The target was the bacterial hydrogenase assembly protein HypC.

Target sequence: MCLAVPMKVIEINGSLGMGEVGGVKREINLMLLSDIKIGEYVIVHAGSAIQKLDEAEAEKTLSLLREMVEKTNYFPSELLCMNYQ

Starting binder sequence: SKERMIEYVKLMLRMAAPSDEREANRMKRMLNNLLKKLEAVEDEEEEEELEEEWIRLAREFLHMAFMN

Predicted complex (target, then binder):
């Protein structure tokens, strides 16, 4: 099951990088996009970044997602670990 | 509120749209059905029932989004 998830790019190493959403870090393939920088936001689908998001759109989308987590009390063990820093 | 629930359902549909998997397609069908009900609801009691349905569906959606 593979959804299109917005993530913040937190590391870049060649054509690969690390994305972050809600504290969860995932390796992502950046080959389909050019000129992505650390701190920018992308839509990730099937492990690949497929579209760049502007910051305002990304913040709105992530805010709604965060609200859904709170309203539904969805706290799997992975999400509990996501708040750990 | 039903307006906020509509916003959440539309977000979930946008995030599921690129997927052509059986579970994602089932989720999209259920979300479209819920969206129609939310847009049509006028009864406060029915709206509360739809909120319960929304919660159950949103939990399944979040599981799909975060439990690859």
């Amino acid at each position: 099951m593979c959804l299109a998830v917005p993530m913040k790019v937190i590391e870049i190493n060649g054509s690969l990088g690390m994305g972050e959403v809600g504290g969860v870090k995932r390796e992502i393939n950046l080959m389909l996009l050019s000129d992505i920088k650390i701190g920018e936001y992308v839509i990730v689908h099937a492990g690949s970044a497929i579209q760049k998001l502007d910051e305002a759109e990304a913040e709105k989308t992530l805010s709604l997602l965060r609200e859904m987590v709170e309203k539904t009390n969805y706290f799997p063990s992975e999400l509990l670990c996501m708040n750990y820093q | 509120s039903k307006e906020r629930m509509i916003e959440y359902v539309k977000l979930m549909l946008r995030m599921a749209a690129p997927s052509d998997e059986r579970e994602a397609n089932r989720m999209k069908r259920m979300l479209n059905n819920l969206l129609k009900k939310l847009e049509a609801v006028e009864d406060e009691e029915e709206e509360e029932e739809l909120e319960e349905e929304w919660i159950r569906l949103a939990r399944e959606f979040l599981h799909m989004a975060f439990m690859n």

All structures and binding effects described here were predicted by computation, and none was measured.

The first step, E21Q in a binder loop, was predicted to be neutral. E21 had made a hydrogen bond to the backbone of target C2, whereas Q21 rested against target M1. Binder S19 also lost its hydrogen bond to C2, so these bonds appeared dispensable or replaceable. The starting design remained the baseline.

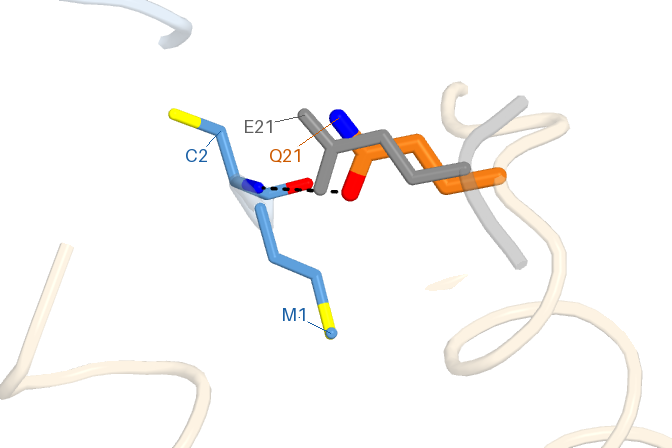
Binder swap E21Q near target M1 and C2, with the old side chain in gray, the new one in orange and target residues in blue. Throughout, dashed lines are the polar contacts of just the one model drawn; the text follows the consensus of the predictions, so the two can differ.

Y8R in binder helix 1, together with A24V in helix 2, was predicted to improve binding. Y8 had lain across target L64, E67, M68 and K71 and hydrogen-bonded to E67. R8 kept the L64 contact and formed a salt bridge with E67, although it sat near the positive K71. V24 reached target L3, where alanine had made no lasting contact. Either the charge pair or the added hydrophobic contact could have been responsible, and both swaps entered the baseline.

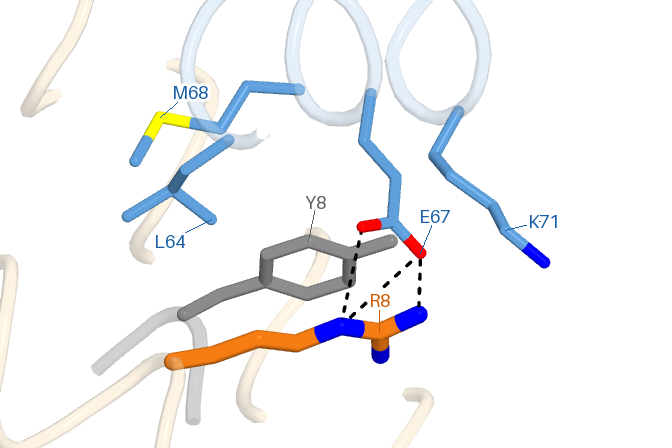
Binder swap Y8R with target L64, E67, M68 and K71.

With F61Y in helix 3, the binder was predicted to bind much more weakly. Tyrosine touched target L3 and M68, as phenylalanine had, while binder M15 lost target V5 and L65 and binder P18 lost target A4. The added hydroxyl may have been hard to accommodate between nonpolar side chains. The swap was discarded.

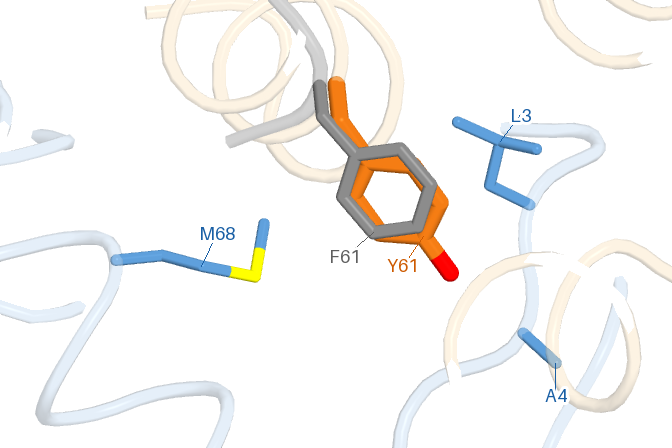
Binder swap F61Y with target L3, A4 and M68.

M12E in helix 1 made the design far less likely to bind, by the model. M12 had lain against target M68 in the starting complex, and the variant could not be placed reliably on the target. A carboxylate was probably a poor partner for this nonpolar surface, and M12 was retained.

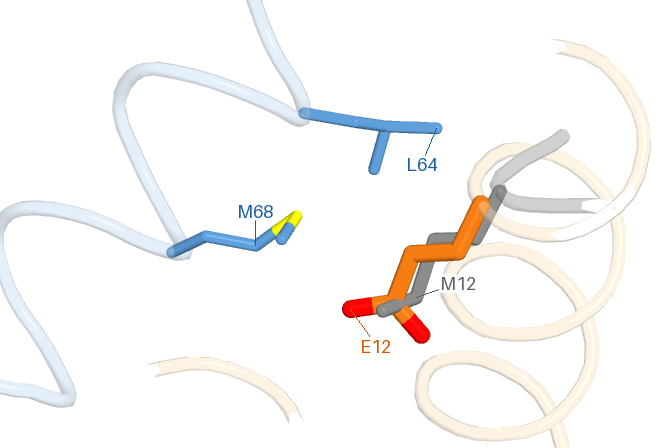
Binder swap M12E with target L64 and M68.

The neighbouring swap L11A was predicted to impair binding. L11 had contacted target K60 and L64, but alanine only grazed L64, and binder M15 lost target V5. The methyl group was presumably too short to cover the target helix here, so leucine stayed.

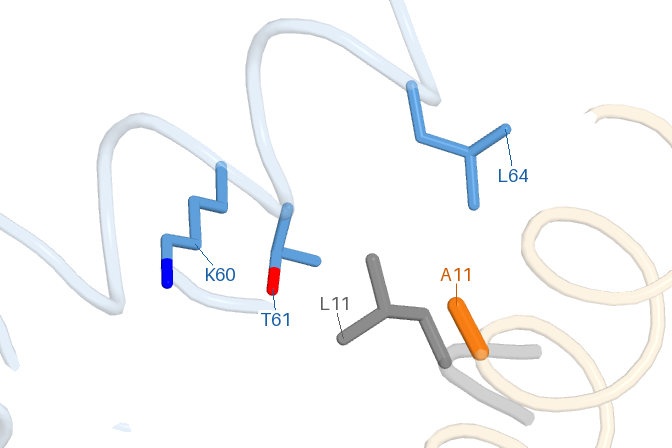
Binder swap L11A with target K60, T61 and L64.

The next step combined E7K in helix 1 with W54F and I55K in helix 3 and was predicted to be strongly deleterious. E7 had had no persistent partner, W54 had covered target M68 and K71, and I55 had touched target T72. No dependable binding arrangement emerged for the variant. A new lysine near target K71 might have been repelled, but this step could not separate the swaps, and none was kept.

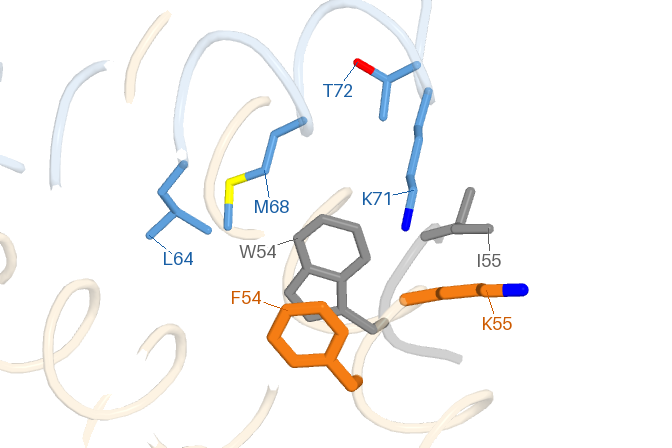
Binder swaps W54F and I55K with target L64, M68, K71 and T72.

A58M, F61M and H63W, all in helix 3, were together predicted to impair binding severely. M58 extended the alanine's contact with target M68 to K71, and M61 still touched target L3 and M68. W63 stayed against target Y74 but lacked the histidine's hydrogen bond to it. Crowding around M68, which binder M12 no longer reached, or the missing bond may have contributed. The baseline was unchanged.

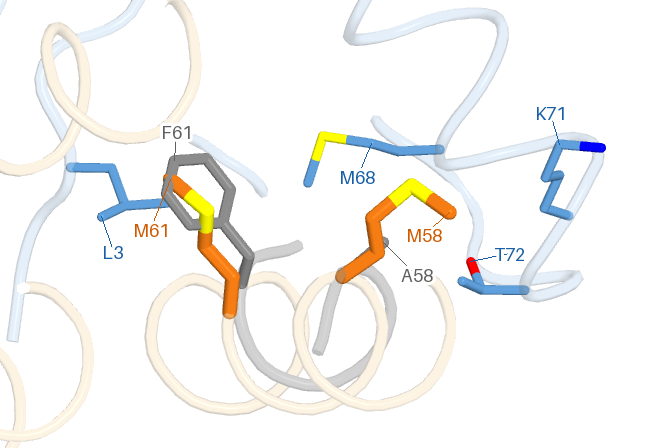
Binder swaps F61M and A58M with target L3, M68, K71 and T72.

On its own, E7K was predicted to leave binding about the same. Neither glutamate nor lysine engaged the target consistently, although binder R14 gained a salt bridge with target E57. This suggested that the earlier loss with E7K had come from W54F, I55K or the combination. E7 was retained.

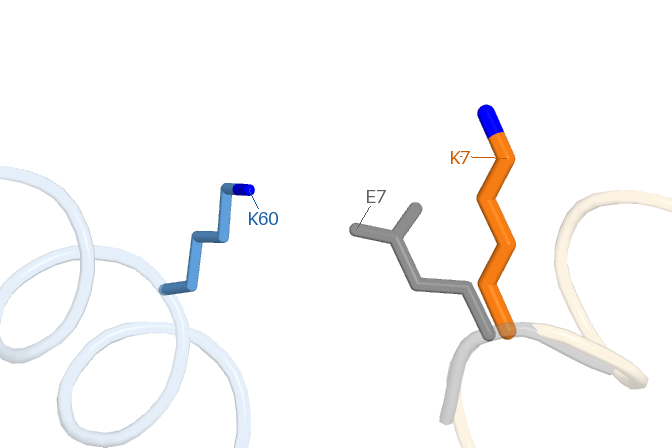
Binder swap E7K near target K60.

After F61T in helix 3, the binder was predicted to bind more tightly. Threonine kept the contact with target M68 but gave up target L3, which binder M15 and M27 now touched instead. Binder R14 paired with target E57, while binder M12 lost M68 and M15 lost target V5. A small side chain may have let the surrounding residues settle around L3, an interpretation consistent with the poor predictions for the variants carrying tyrosine or methionine here. This design became the baseline.

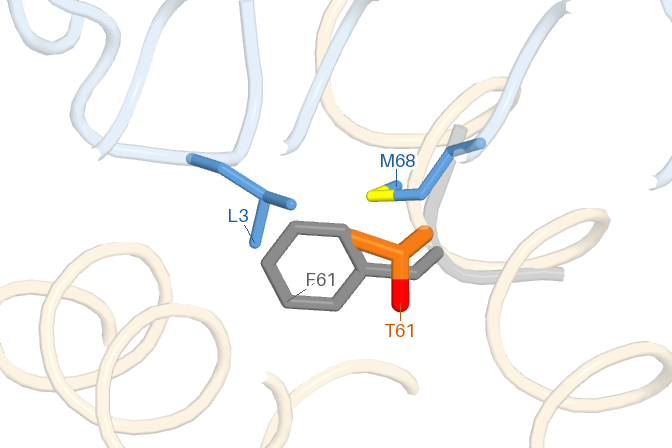
Binder swap F61T with target L3 and M68.

N33S in helix 2, with E48A and W54E in helix 3, was predicted to be beneficial. Positions 33 and 48 had no regular target contact before or after. W54 had covered target M68 and K71, whereas E54 only brushed K71. In helix 1, R4 gained a hydrogen bond to target S63, and E7 gained a salt bridge with target K60 and a contact with L64, although the R14 salt bridge disappeared. Removing the large indole may have allowed the binder to reseat, but no swap was tested alone. All three were carried forward.

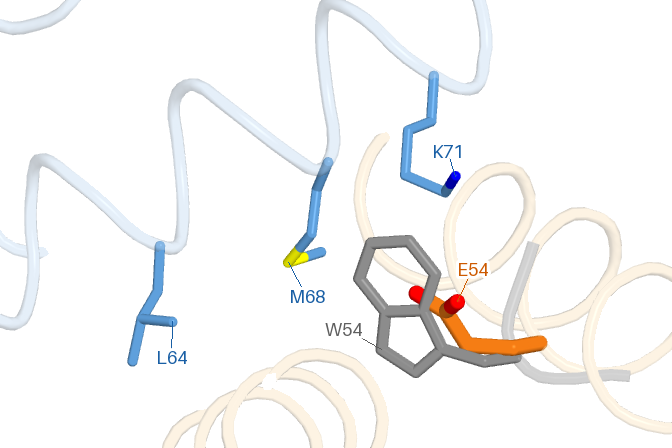
Binder swap W54E with target L64, M68 and K71.

By the model, E51R, L62F and H63R in helix 3 left the design much less likely to bind. E51 had formed a salt bridge with target K71, and R51 put a like charge beside it. F62 added target L65 to the leucine's contacts with M68, V69 and Y74, but binder A58 and T61 lost M68. R63 hardly reached Y74 and lost the hydrogen bond. Repulsion, crowding and the missing bond were all plausible causes, and the set was dropped.

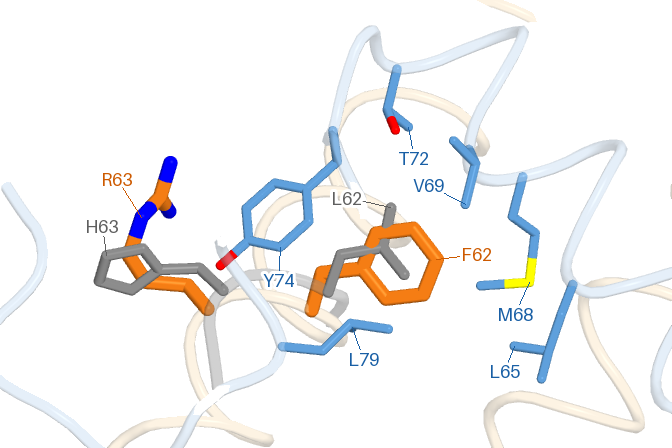
Binder swaps L62F and H63R with target L65, M68, V69, T72, Y74 and L79.

P18L, in the loop after helix 1, had little predicted effect on binding. Proline had touched target A4 and H45, and leucine kept only H45, while binder F66 lost target P76. The position seemed to tolerate another nonpolar residue, but P18 remained in the baseline.

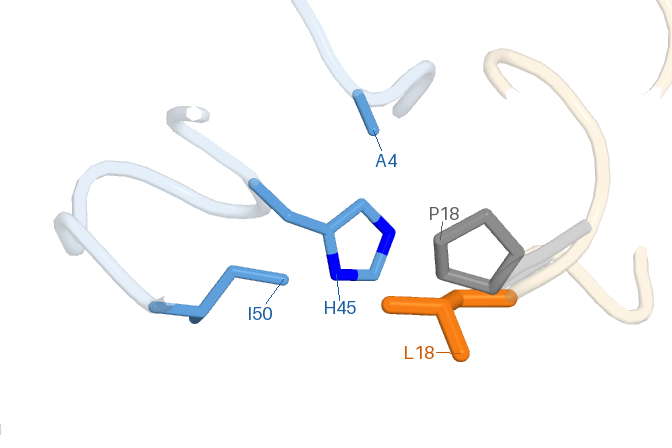
Binder swap P18L with target A4, H45 and I50.

Restoring the original aromatic residues of helix 3 through E54W and T61F was predicted to impair binding greatly. W54 again covered target M68 and K71, and F61 regained target L3. However, binder R4 lost its hydrogen bond to target S63, and binder E7 lost target K60 and L64. Greater local coverage apparently came at the expense of the fit along helix 1. E54 and T61 were kept.

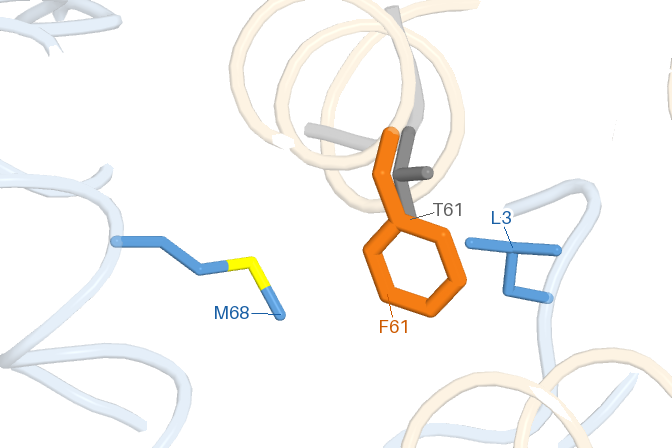
Binder swap T61F with target L3 and M68.

M15L and A16G in helix 1, combined with E54Q in helix 3, were predicted to be highly deleterious. L15 preserved the backbone hydrogen bond to target A4 but touched target L3 in place of L65. G16, like alanine, only skimmed L3, and Q54 lost the marginal contact with target K71. Binder R8 also stopped lying against target L64 and E67. The branched leucine may have fitted poorly, or glycine may have loosened the helix, but the effects were not separable. The baseline stood.

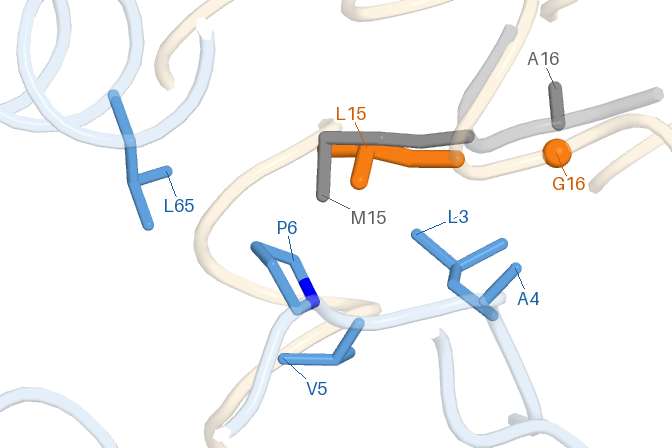
Binder swaps M15L and A16G with target L3, A4, V5, P6 and L65.

The helix 1 pair E7V and L11E gave a design predicted to bind far more weakly. E7 had paired with target K60 and touched L64, and L11 had rested on target L64 and L65. The variant had no well-defined position on the target. It removed a salt bridge and directed a charge toward two leucines, either of which could have been costly. Neither swap was adopted.

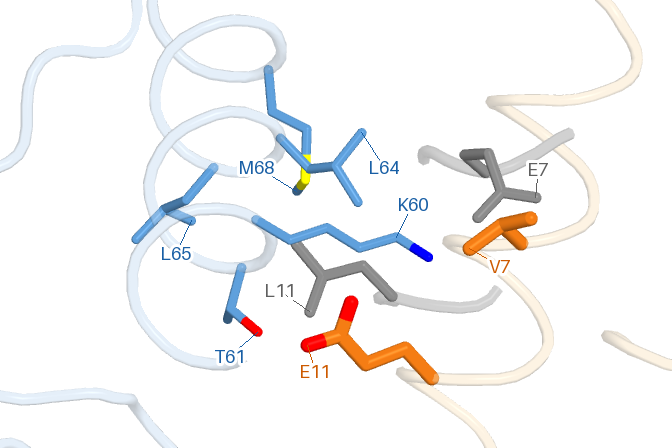
Binder swaps L11E and E7V, laid onto the earlier design's pose, with target K60, T61, L64, L65 and M68.

M15Y in helix 1 was predicted to impair binding markedly. M15 had contacted target L65 and joined target A4 through a backbone-to-backbone hydrogen bond. Y15 lay against target L3 and A4 and still hydrogen-bonded to the A4 backbone, but it no longer touched L65. Because the leucine variant had also lost L65, the slender, flexible methionine seemed best suited to reach it. M15 was kept.

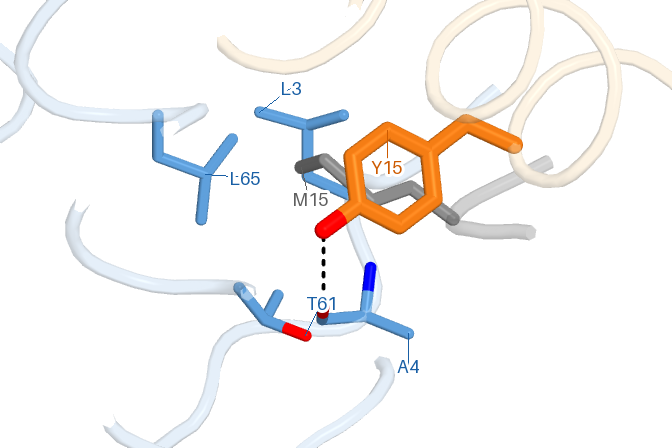
Binder swap M15Y with target L3, A4, T61 and L65.

A binder carrying A16R in helix 1 was far less likely to bind, according to the model. Alanine had been in slight contact with target L3, and arginine found no stable partner. Binder M15 lost its backbone hydrogen bond to target A4, and binder P18 lost target A4 and H45. The long, charged side chain probably pushed this segment away from the target, and alanine was retained.

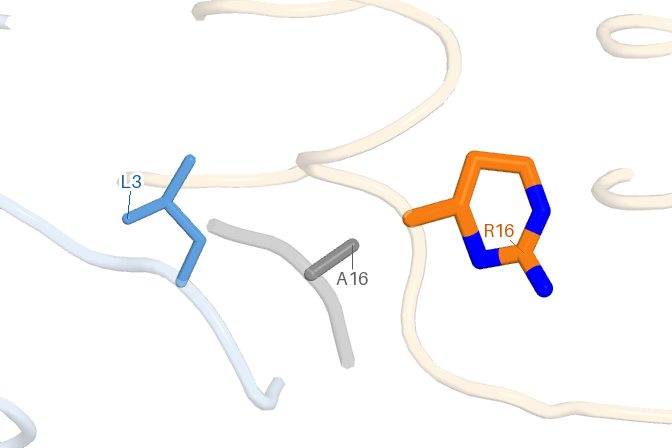
Binder swap A16R with target L3.

L11Y in helix 1 was predicted to weaken binding substantially. Tyrosine added target T61 and M68 to the leucine's contacts with L64 and L65, but binder E7 and R8 lost L64, and R8 no longer lay along target E67. The ring may have wedged the helices apart. With the alanine and glutamate variants, this pointed to a need for a medium-sized hydrophobic residue, and L11 stayed.

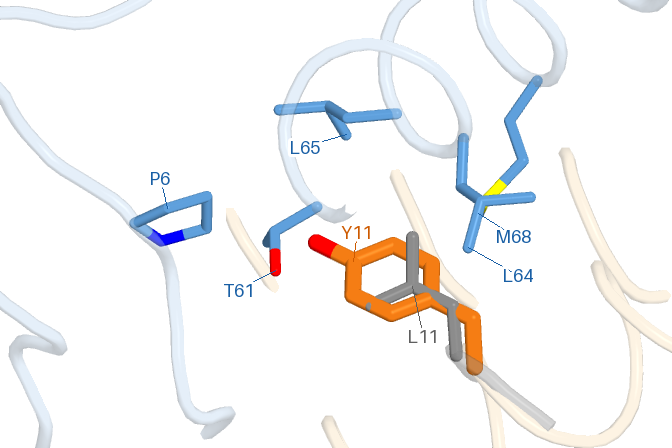
Binder swap L11Y with target P6, T61, L64, L65 and M68.

The best design was the baseline carrying Y8R, A24V, N33S, E48A, W54E and F61T. It was predicted to bind much more tightly than the starting design, and its interface was modelled with confidence.

Final binder sequence: SKERMIERVKLMLRMAAPSDEREVNRMKRMLNSLLKKLEAVEDEEEEAELEEEEIRLARETLHMAFMN

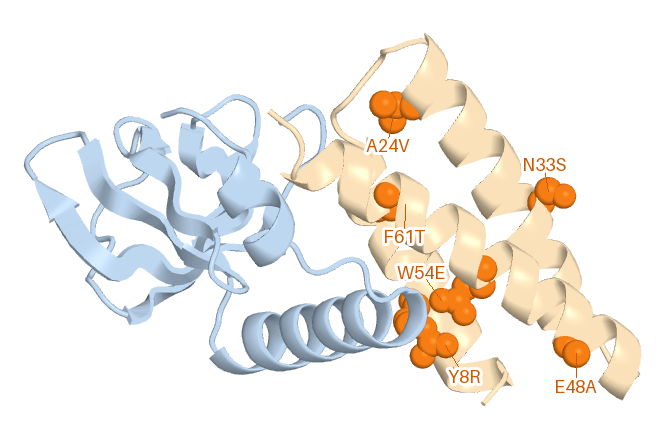
The final complex, with the target in pale blue, the binder in pale orange and the side chains that differ from the start as orange spheres.

Overall, the predictions favored closely fitted nonpolar side chains against target L64, L65, M68 and V69. Binder L11, M12, M15 and L62 supplied these, with leucine preferred at position 11 and methionine at 15. Near target M68, they favored a small threonine at binder position 61, in a design that also carried A58 and E54. At the target's N-terminus, the preferred arrangement had binder M15 bonded to the A4 backbone, a small A16 beside it, and binder V24, M27, M64 and A65 around L3. Binder F66 covered target M1, V5, V21 and P76 but was never varied.

Around this core, the favored design had complementary polar residues: binder R4 and R8 paired with target E67, E7 with target K60, E51 with target K71, and H63 with target Y74. Their individual contributions were not established, and swaps at binder positions 18 and 21 made little predicted difference. The predictions argued against charges at binder positions 12 and 16, and probably 11, against shortening L11, and against aromatic rings at 11, 15 and 61. A larger side chain that touched more of the target was often disfavored when its neighbours lost their own contacts.